The target is a Pseudovibrio protein of the bacteriophage lambda head decoration protein D family, and the sequence shown may be just one domain of it. The site is a helical stretch near the end of the chain, together with neighboring loops, and the binder is a nanobody.

Target sequence: MSEKMRARDWSFLLSEASGNRSRESITMASGNSVVLAGTVIGEVTATEKFKPSPATGSDGSQVAKAILGQTVDTSGGDVDAVIVRRDAEVKKDLIVFDDSVNDDTKRAAKFEQLAASGVIVR

Starting nanobody: QVQLQESGGGLVQAGGSLRLSCAASGRISDVFAFGWFRQAPGTEREFVAAILRISGKTYYADSVKGRFTISIDKAKNTVYLQMNSLKPEDTAVYYCAAGNFTPDEPGYAYWGQGTQVTVSS

Numbering runs sequentially along each chain and follows no antibody scheme. Nothing here has been tested at the bench: the structures and all changes in binding are computed.

At the start, the nanobody's three binding loops, CDR1 to CDR3, all meet the target's helix between Thr105 and Ala116. Each variant is built on the best design so far and compared with it.

What happens when lysine 57, in CDR2, is changed to tyrosine? Predicted binding is much weaker. Lys57 only grazes the target's Ala108, and with tyrosine there the nanobody has no reliable modelled position. A rigid ring may fit less easily than a flexible chain, though so faint a contact leaves the cause unclear.

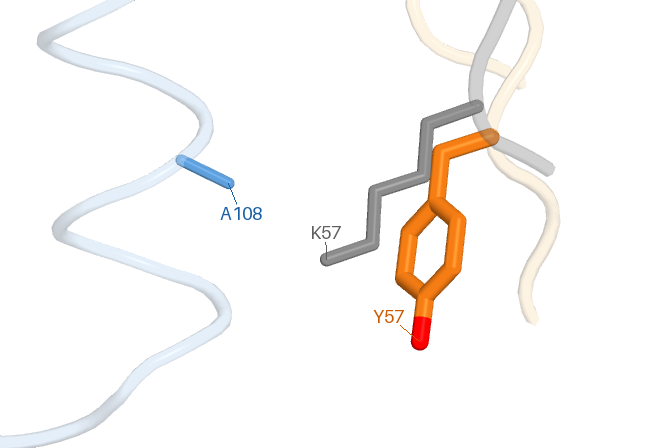
Lysine 57 to tyrosine beside the target's Ala108, with the old side chain in gray, the new one in orange and target residues in blue. Here and below, any dashes link polar atoms that lie close in one sampled model; the text follows the consensus of the predictions, so the two can differ.

How about serine 55 to tyrosine in CDR2, together with proline 103 to valine in CDR3? The pair is predicted to strengthen binding, and both mutations are kept. Tyr55 gives up serine's side-chain hydrogen bond to the target's Glu112 but retains the backbone one, and lays its ring against Phe111, Glu112 and Ala115. Val103 brushes the target's Thr105, where proline had no steady contact. The added packing is a plausible reason, but either mutation could contribute.

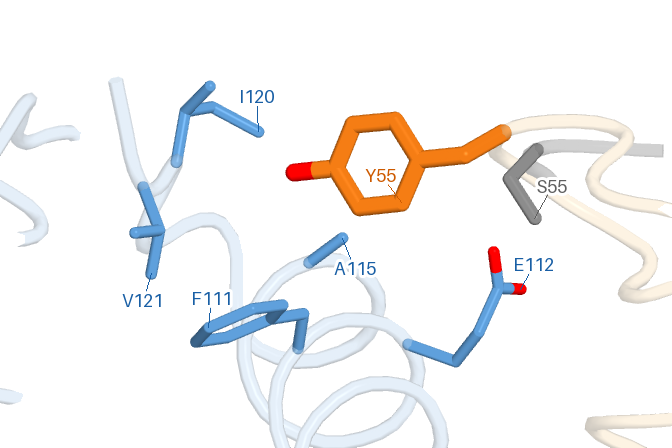
Serine 55 to tyrosine, with the target's Phe111, Glu112 and Ala115.

What if isoleucine 54 goes to phenylalanine while tyrosine 55 returns to serine? This is predicted to diminish binding sharply. Ile54 normally makes a backbone hydrogen bond to the target's Glu112 and nestles against that residue, Ala115 and Ala116. The variant finds no convincing placement. A ring at 54 could crowd the helix, and serine surrenders the packing at 55, but the two effects cannot be separated.

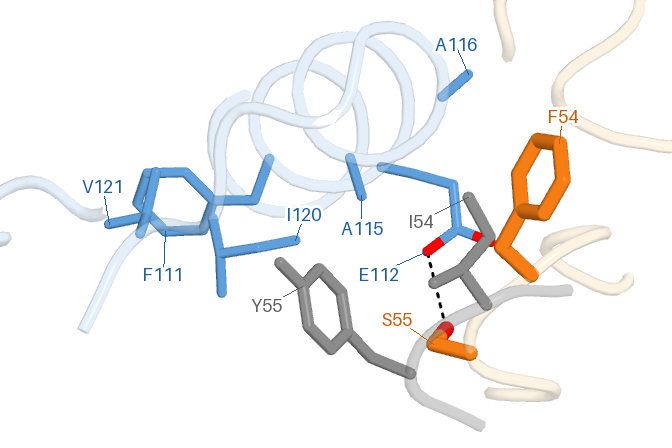
Isoleucine 54 to phenylalanine and tyrosine 55 to serine, near the target's Phe111, Glu112, Ala115 and Ala116.

How does tyrosine 59 to arginine, also in CDR2, fare? Predicted binding is far weaker. Tyr59 rests on the target's Thr105, whereas the arginine variant cannot be positioned with confidence. A flexible, charged side chain is probably a poor substitute for a flat ring against this small, uncharged residue.

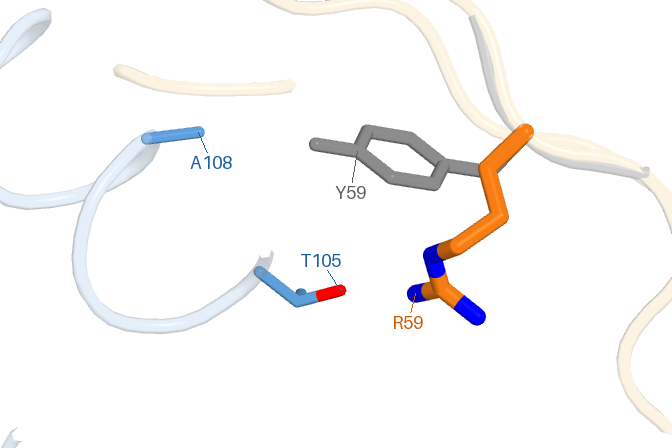
Tyrosine 59 to arginine, laid onto the earlier design's pose, with the target's Thr105 and Ala108.

What does leucine 52 to alanine do in the same loop? It is predicted to boost binding, and it joins the best design so far. Leu52 touches the target's Ala108 and Glu112, and alanine reaches only Glu112. Yet the nanobody's Lys57 now settles on Ala108, and its Phe101 gains Ala108 and Ala109. Trimming one side chain seems to let others sit closer to the helix.

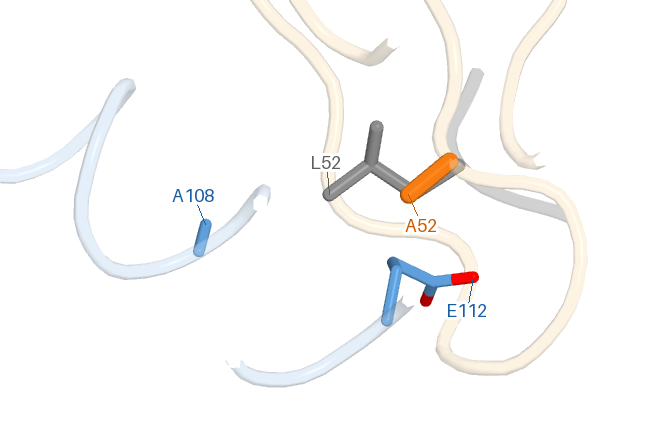
Leucine 52 to alanine, with the target's Ala108 and Glu112.

And phenylalanine 32 to leucine in CDR1, combined with alanine 52 to arginine? Predicted binding is much weaker. Phe32 spans the target's Val63, Glu112, Gln113 and Ala116, and Ala52 lies against Glu112. Arginine might seem a natural partner for that glutamate, but no dependable complex emerges. Its bulk could be the trouble, as could the loss of the ring at 32.

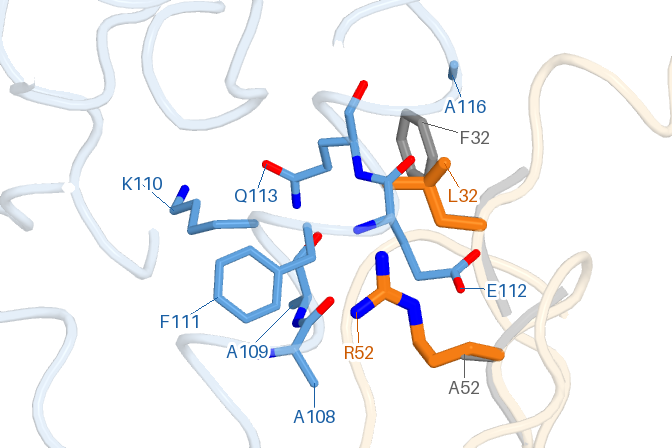
Phenylalanine 32 to leucine and alanine 52 to arginine, laid onto the earlier design's pose, near the target's Ala108, Glu112, Gln113 and Ala116.

What comes of tyrosine 59 to aspartate along with phenylalanine 101 to glutamine in CDR3? Together they are predicted to weaken binding greatly. Tyr59 by now only skims the target's Thr105, while Phe101 covers Thr105, Ala108 and Ala109. With both rings replaced, the binding arrangement is uncertain. Polar groups are costly to bury against methyl groups, which may count against either mutation.

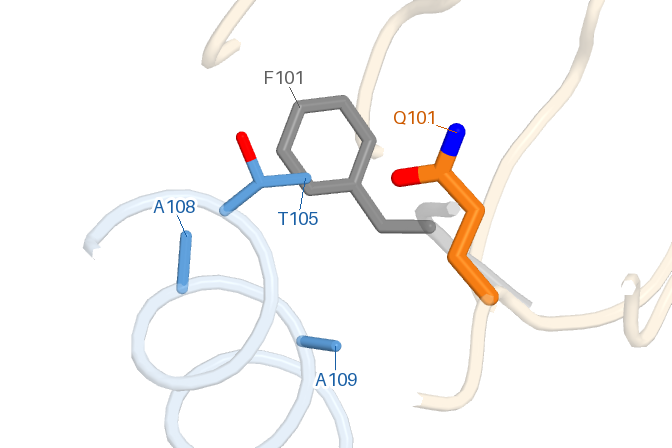
Phenylalanine 101 to glutamine, laid onto the earlier design's pose, with the target's Thr105, Ala108 and Ala109.

How do tyrosine 55 to phenylalanine and, in CDR3, threonine 102 to glutamine work together? Predicted binding is far weaker, and the variant has no well-defined position on the target. Tyr55 loses only a hydroxyl from the ring that lies on the target's Phe111, Glu112 and Ala115, and Thr102 has just a glancing contact with Thr105. These contacts don't explain so large a drop or say which mutation causes it.

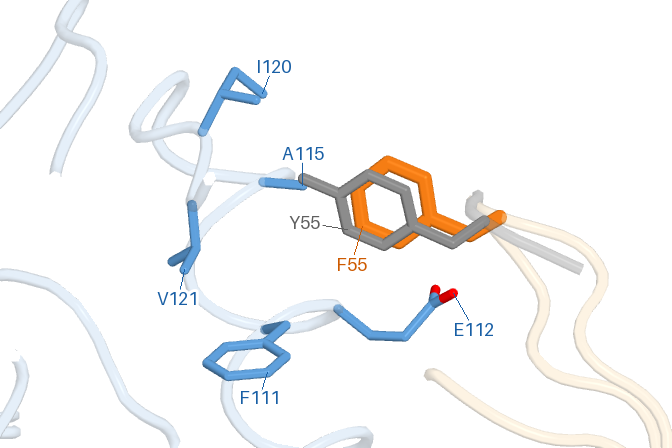
Tyrosine 55 to phenylalanine, with the target's Phe111, Glu112 and Ala115.

What about phenylalanine 32 to tyrosine? This is predicted to weaken binding. The new ring still meets the target's Glu112, Gln113 and Ala116 but loses Val63, in a neighboring loop. The added hydroxyl may be unwelcome beside valine's nonpolar side chain.

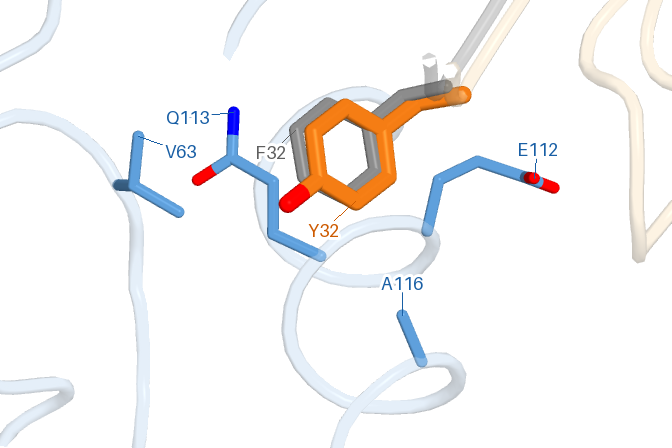
Phenylalanine 32 to tyrosine, with the target's Val63, Glu112, Gln113 and Ala116.

What is the effect of glycine 56 to proline, in CDR2? Predicted binding is much weaker. Gly56 makes only slight contact with the target's Glu112, but the proline variant cannot be placed reliably. Glycine allows backbone angles that proline forbids, so the mutation may distort the loop that carries Ile54 and Tyr55.

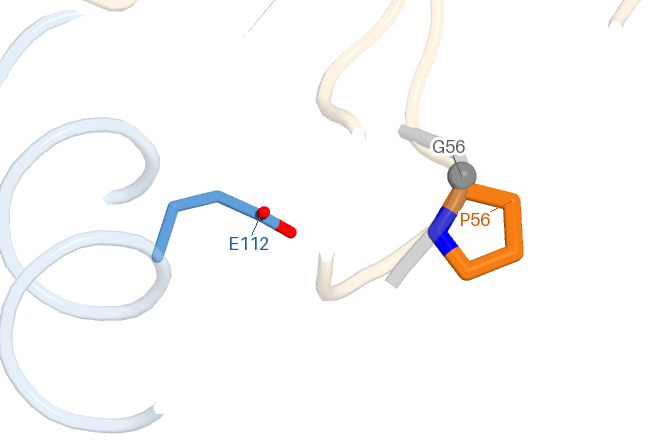
Glycine 56 to proline, laid onto the earlier design's pose, beside the target's Glu112.

How does asparagine 100 to histidine play out in CDR3? It is predicted to diminish binding greatly. Asn100 forms a hydrogen bond with the target's Gln113, and the histidine variant yields no trustworthy complex. Histidine can make such bonds too, but its larger ring may be harder to accommodate.

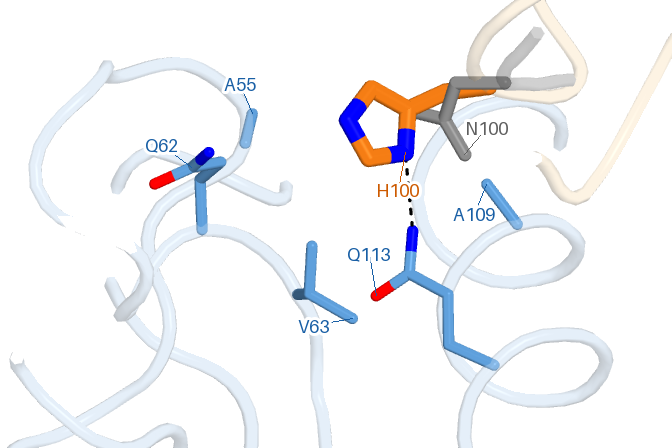
Asparagine 100 to histidine, with the target's Gln62, Val63, Ala109 and Gln113.

What if isoleucine 54 to valine is paired with phenylalanine 101 to tyrosine? Predicted binding is far weaker, with no clear placement for the nanobody. Valine offers less surface to the target's Ala115 and Ala116, while tyrosine brings a hydroxyl to the ring that covers Thr105, Ala108 and Ala109. Either could spoil a close fit.

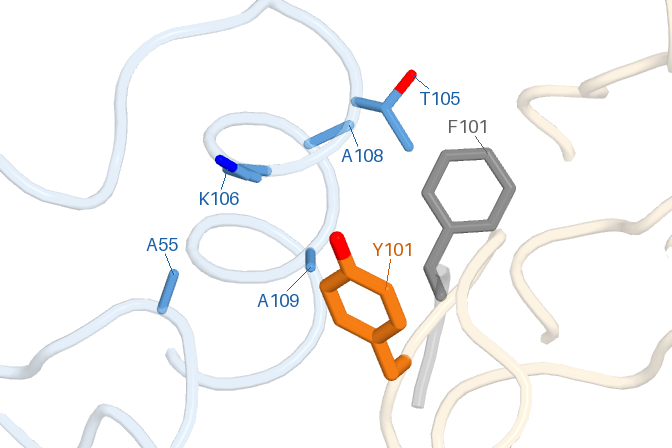
Phenylalanine 101 to tyrosine, laid onto the earlier design's pose, with the target's Thr105, Lys106, Ala108 and Ala109.

And isoleucine 54 to leucine with lysine 57 to tryptophan? These are predicted to weaken binding severely. Leu54 preserves isoleucine's backbone bond to the target's Glu112 and its packing on Glu112, Ala115 and Ala116. Trp57 keeps lysine's contact with Ala108 and adds Phe111. The contacts don't account for the result, a reminder that touching more of the target need not improve a design.

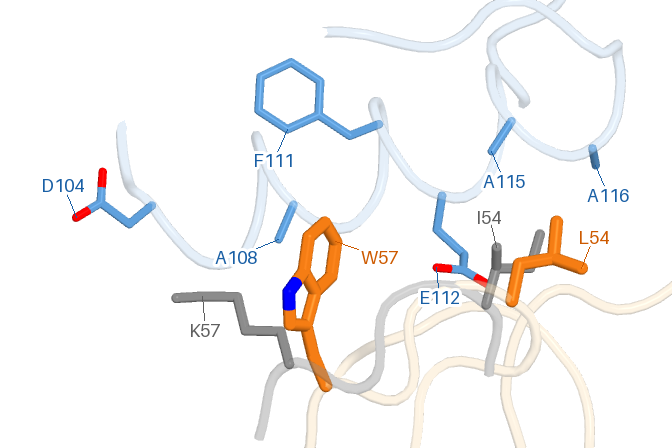
Isoleucine 54 to leucine and lysine 57 to tryptophan, with the target's Ala108, Phe111, Glu112, Ala115 and Ala116.

What follows from phenylalanine 101 to leucine plus proline 106 to glutamate, both in CDR3? Predicted binding is stronger, and both are carried forward. Leu101 stays on the target's Ala108 and Ala109 but leaves Thr105, which the nanobody's Tyr59 again packs against. Meanwhile, Ile54 stops packing on Glu112 and Lys57 on Ala108. Neither proline nor glutamate at 106 steadily touches the target. The gain may come from a better fit at 101 or a change in loop shape; the contacts don't settle it.

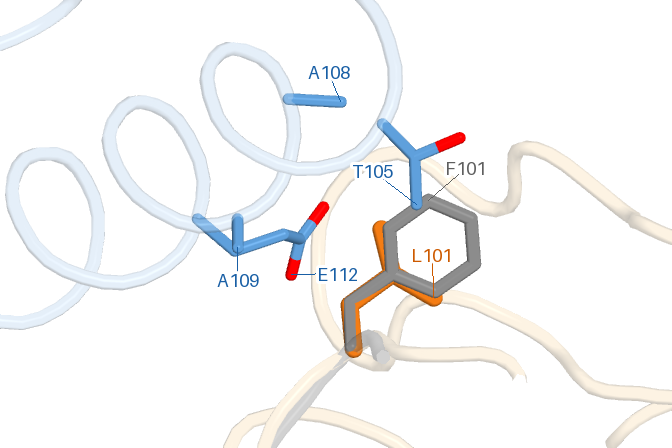
Phenylalanine 101 to leucine, with the target's Thr105, Ala108 and Ala109.

What does asparagine 100 to histidine do in this altered loop? Predicted binding is weaker, though the drop is smaller than before. This time His100 is modelled making a hydrogen bond to the target's Gln113, as asparagine does. Since the bond survives, the ring's size or shape may be what costs it.

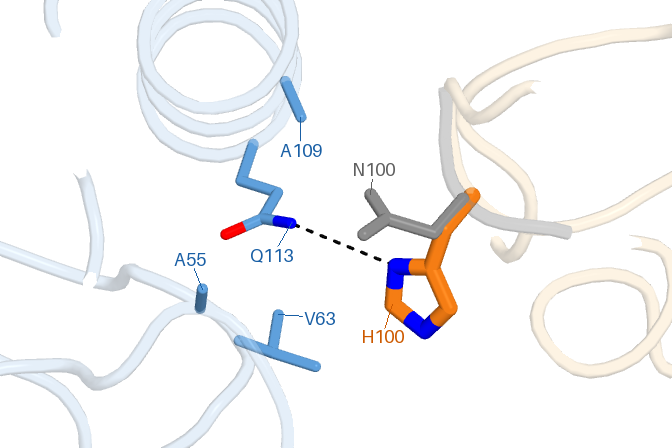
Asparagine 100 to histidine, with the target's Val63, Ala109 and Gln113.

How about threonine 102 to phenylalanine? This is predicted to strengthen binding, and the variant becomes the best design so far. Where threonine merely grazes the target's Thr105, the ring stretches across Thr105, Ala108, Ala109 and Glu112. Small residues leave a helix face open to a flat side chain, which likely explains the gain.

The rest of the nanobody adjusts. Val103 now packs on Thr105 and Ile54 again on Glu112, and Asn100 trades its side-chain hydrogen bond to Gln113 for a backbone one. Tyr55 lets go of Phe111, and Leu101 of Ala108.

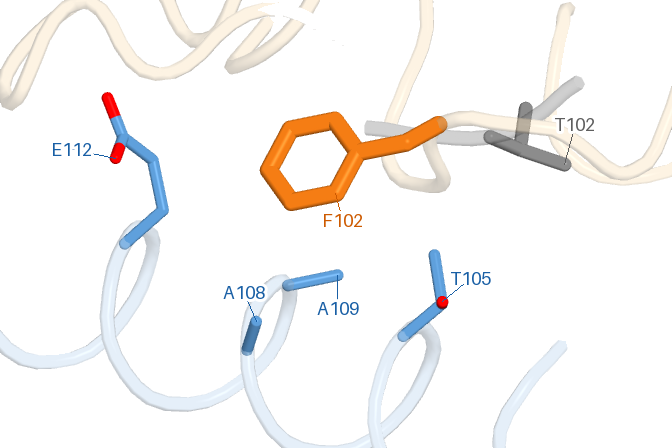
Threonine 102 to phenylalanine, with the target's Thr105, Ala108, Ala109 and Glu112.

What happens on going from phenylalanine 102 to tyrosine? The mutation is predicted to diminish binding. Tyr102 holds on to the target's Thr105, Ala108 and Ala109 but loses Glu112. As at position 32, a hydroxyl seems to disturb the seating of a well-placed ring.

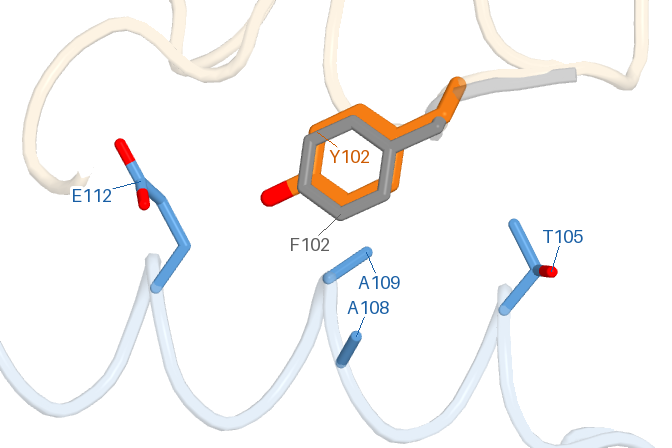
Phenylalanine 102 to tyrosine, with the target's Thr105, Ala108, Ala109 and Glu112.

What if alanine 52 goes back to leucine? Predicted binding is much weaker. Both residues touch the target's Glu112, but with leucine the nanobody's Tyr59 loses Thr105 and Asn100 loses its backbone bond to Gln113. Tyr55 regains Phe111, and the nanobody's Asp104 moves away from the like-charged target Asp103, yet these changes do not compensate. The extra bulk probably shifts how the nanobody sits on the helix.

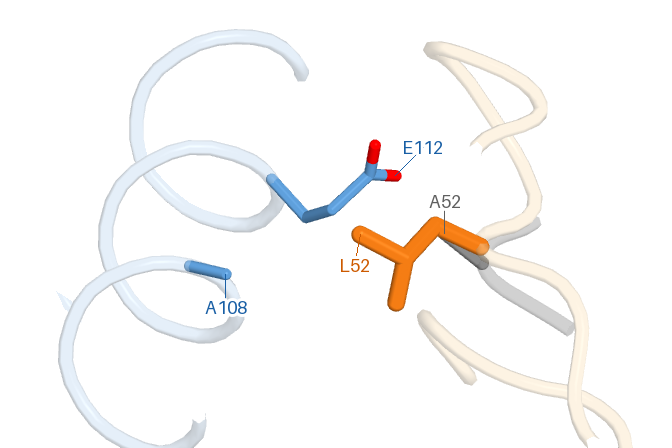
Alanine 52 to leucine, with the target's Ala108 and Glu112.

The best design overall is the one that introduced Phe102. It carries Ala52, Tyr55, Leu101, Phe102, Val103 and Glu106. Its predicted binding is much stronger than the starting nanobody's, and its interface is modelled with confidence.

Final nanobody: QVQLQESGGGLVQAGGSLRLSCAASGRISDVFAFGWFRQAPGTEREFVAAIARIYGKTYYADSVKGRFTISIDKAKNTVYLQMNSLKPEDTAVYYCAAGNLFVDEEGYAYWGQGTQVTVSS

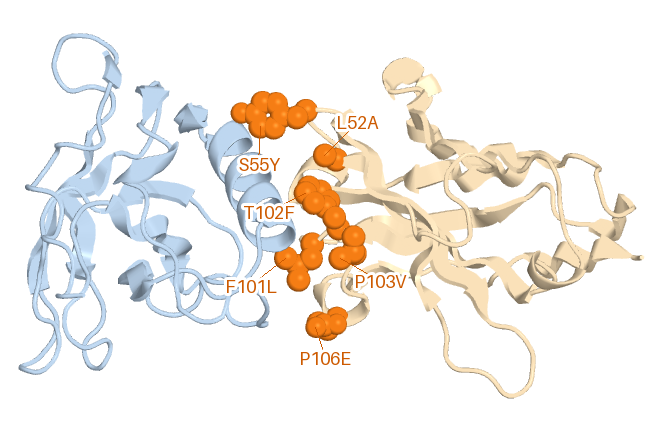
The final complex, with the target in pale blue, the nanobody in pale orange and side chains that differ from the start as orange spheres.

For this target, the predictions favor nonpolar side chains fitted along the helix, with hydrogen bonds at Glu112 and Gln113. The nanobody's Phe32 bridges the helix and the target's Val63, while Phe102 covers Thr105, Ala108, Ala109 and Glu112. Both do better than tyrosine. Tyr59 and Val103 add packing on Thr105, and Leu101 ends up against the target's Lys106.

In CDR2, the nanobody's Arg53, Ile54 and Tyr55 make backbone hydrogen bonds to Glu112, with Ile54 and Tyr55 also covering Ala115. Isoleucine and tyrosine are the safest choices there, although they were only ever changed alongside other residues. The predictions also favor a small side chain at 52, glycine at 56 and asparagine over histidine at 100.

They argue against bulk at 52, proline at 56, aromatic rings at 57 and charge at 59. The nanobody's Asp104 remains close to the target's Asp103, a possible repulsion that no mutation tests directly.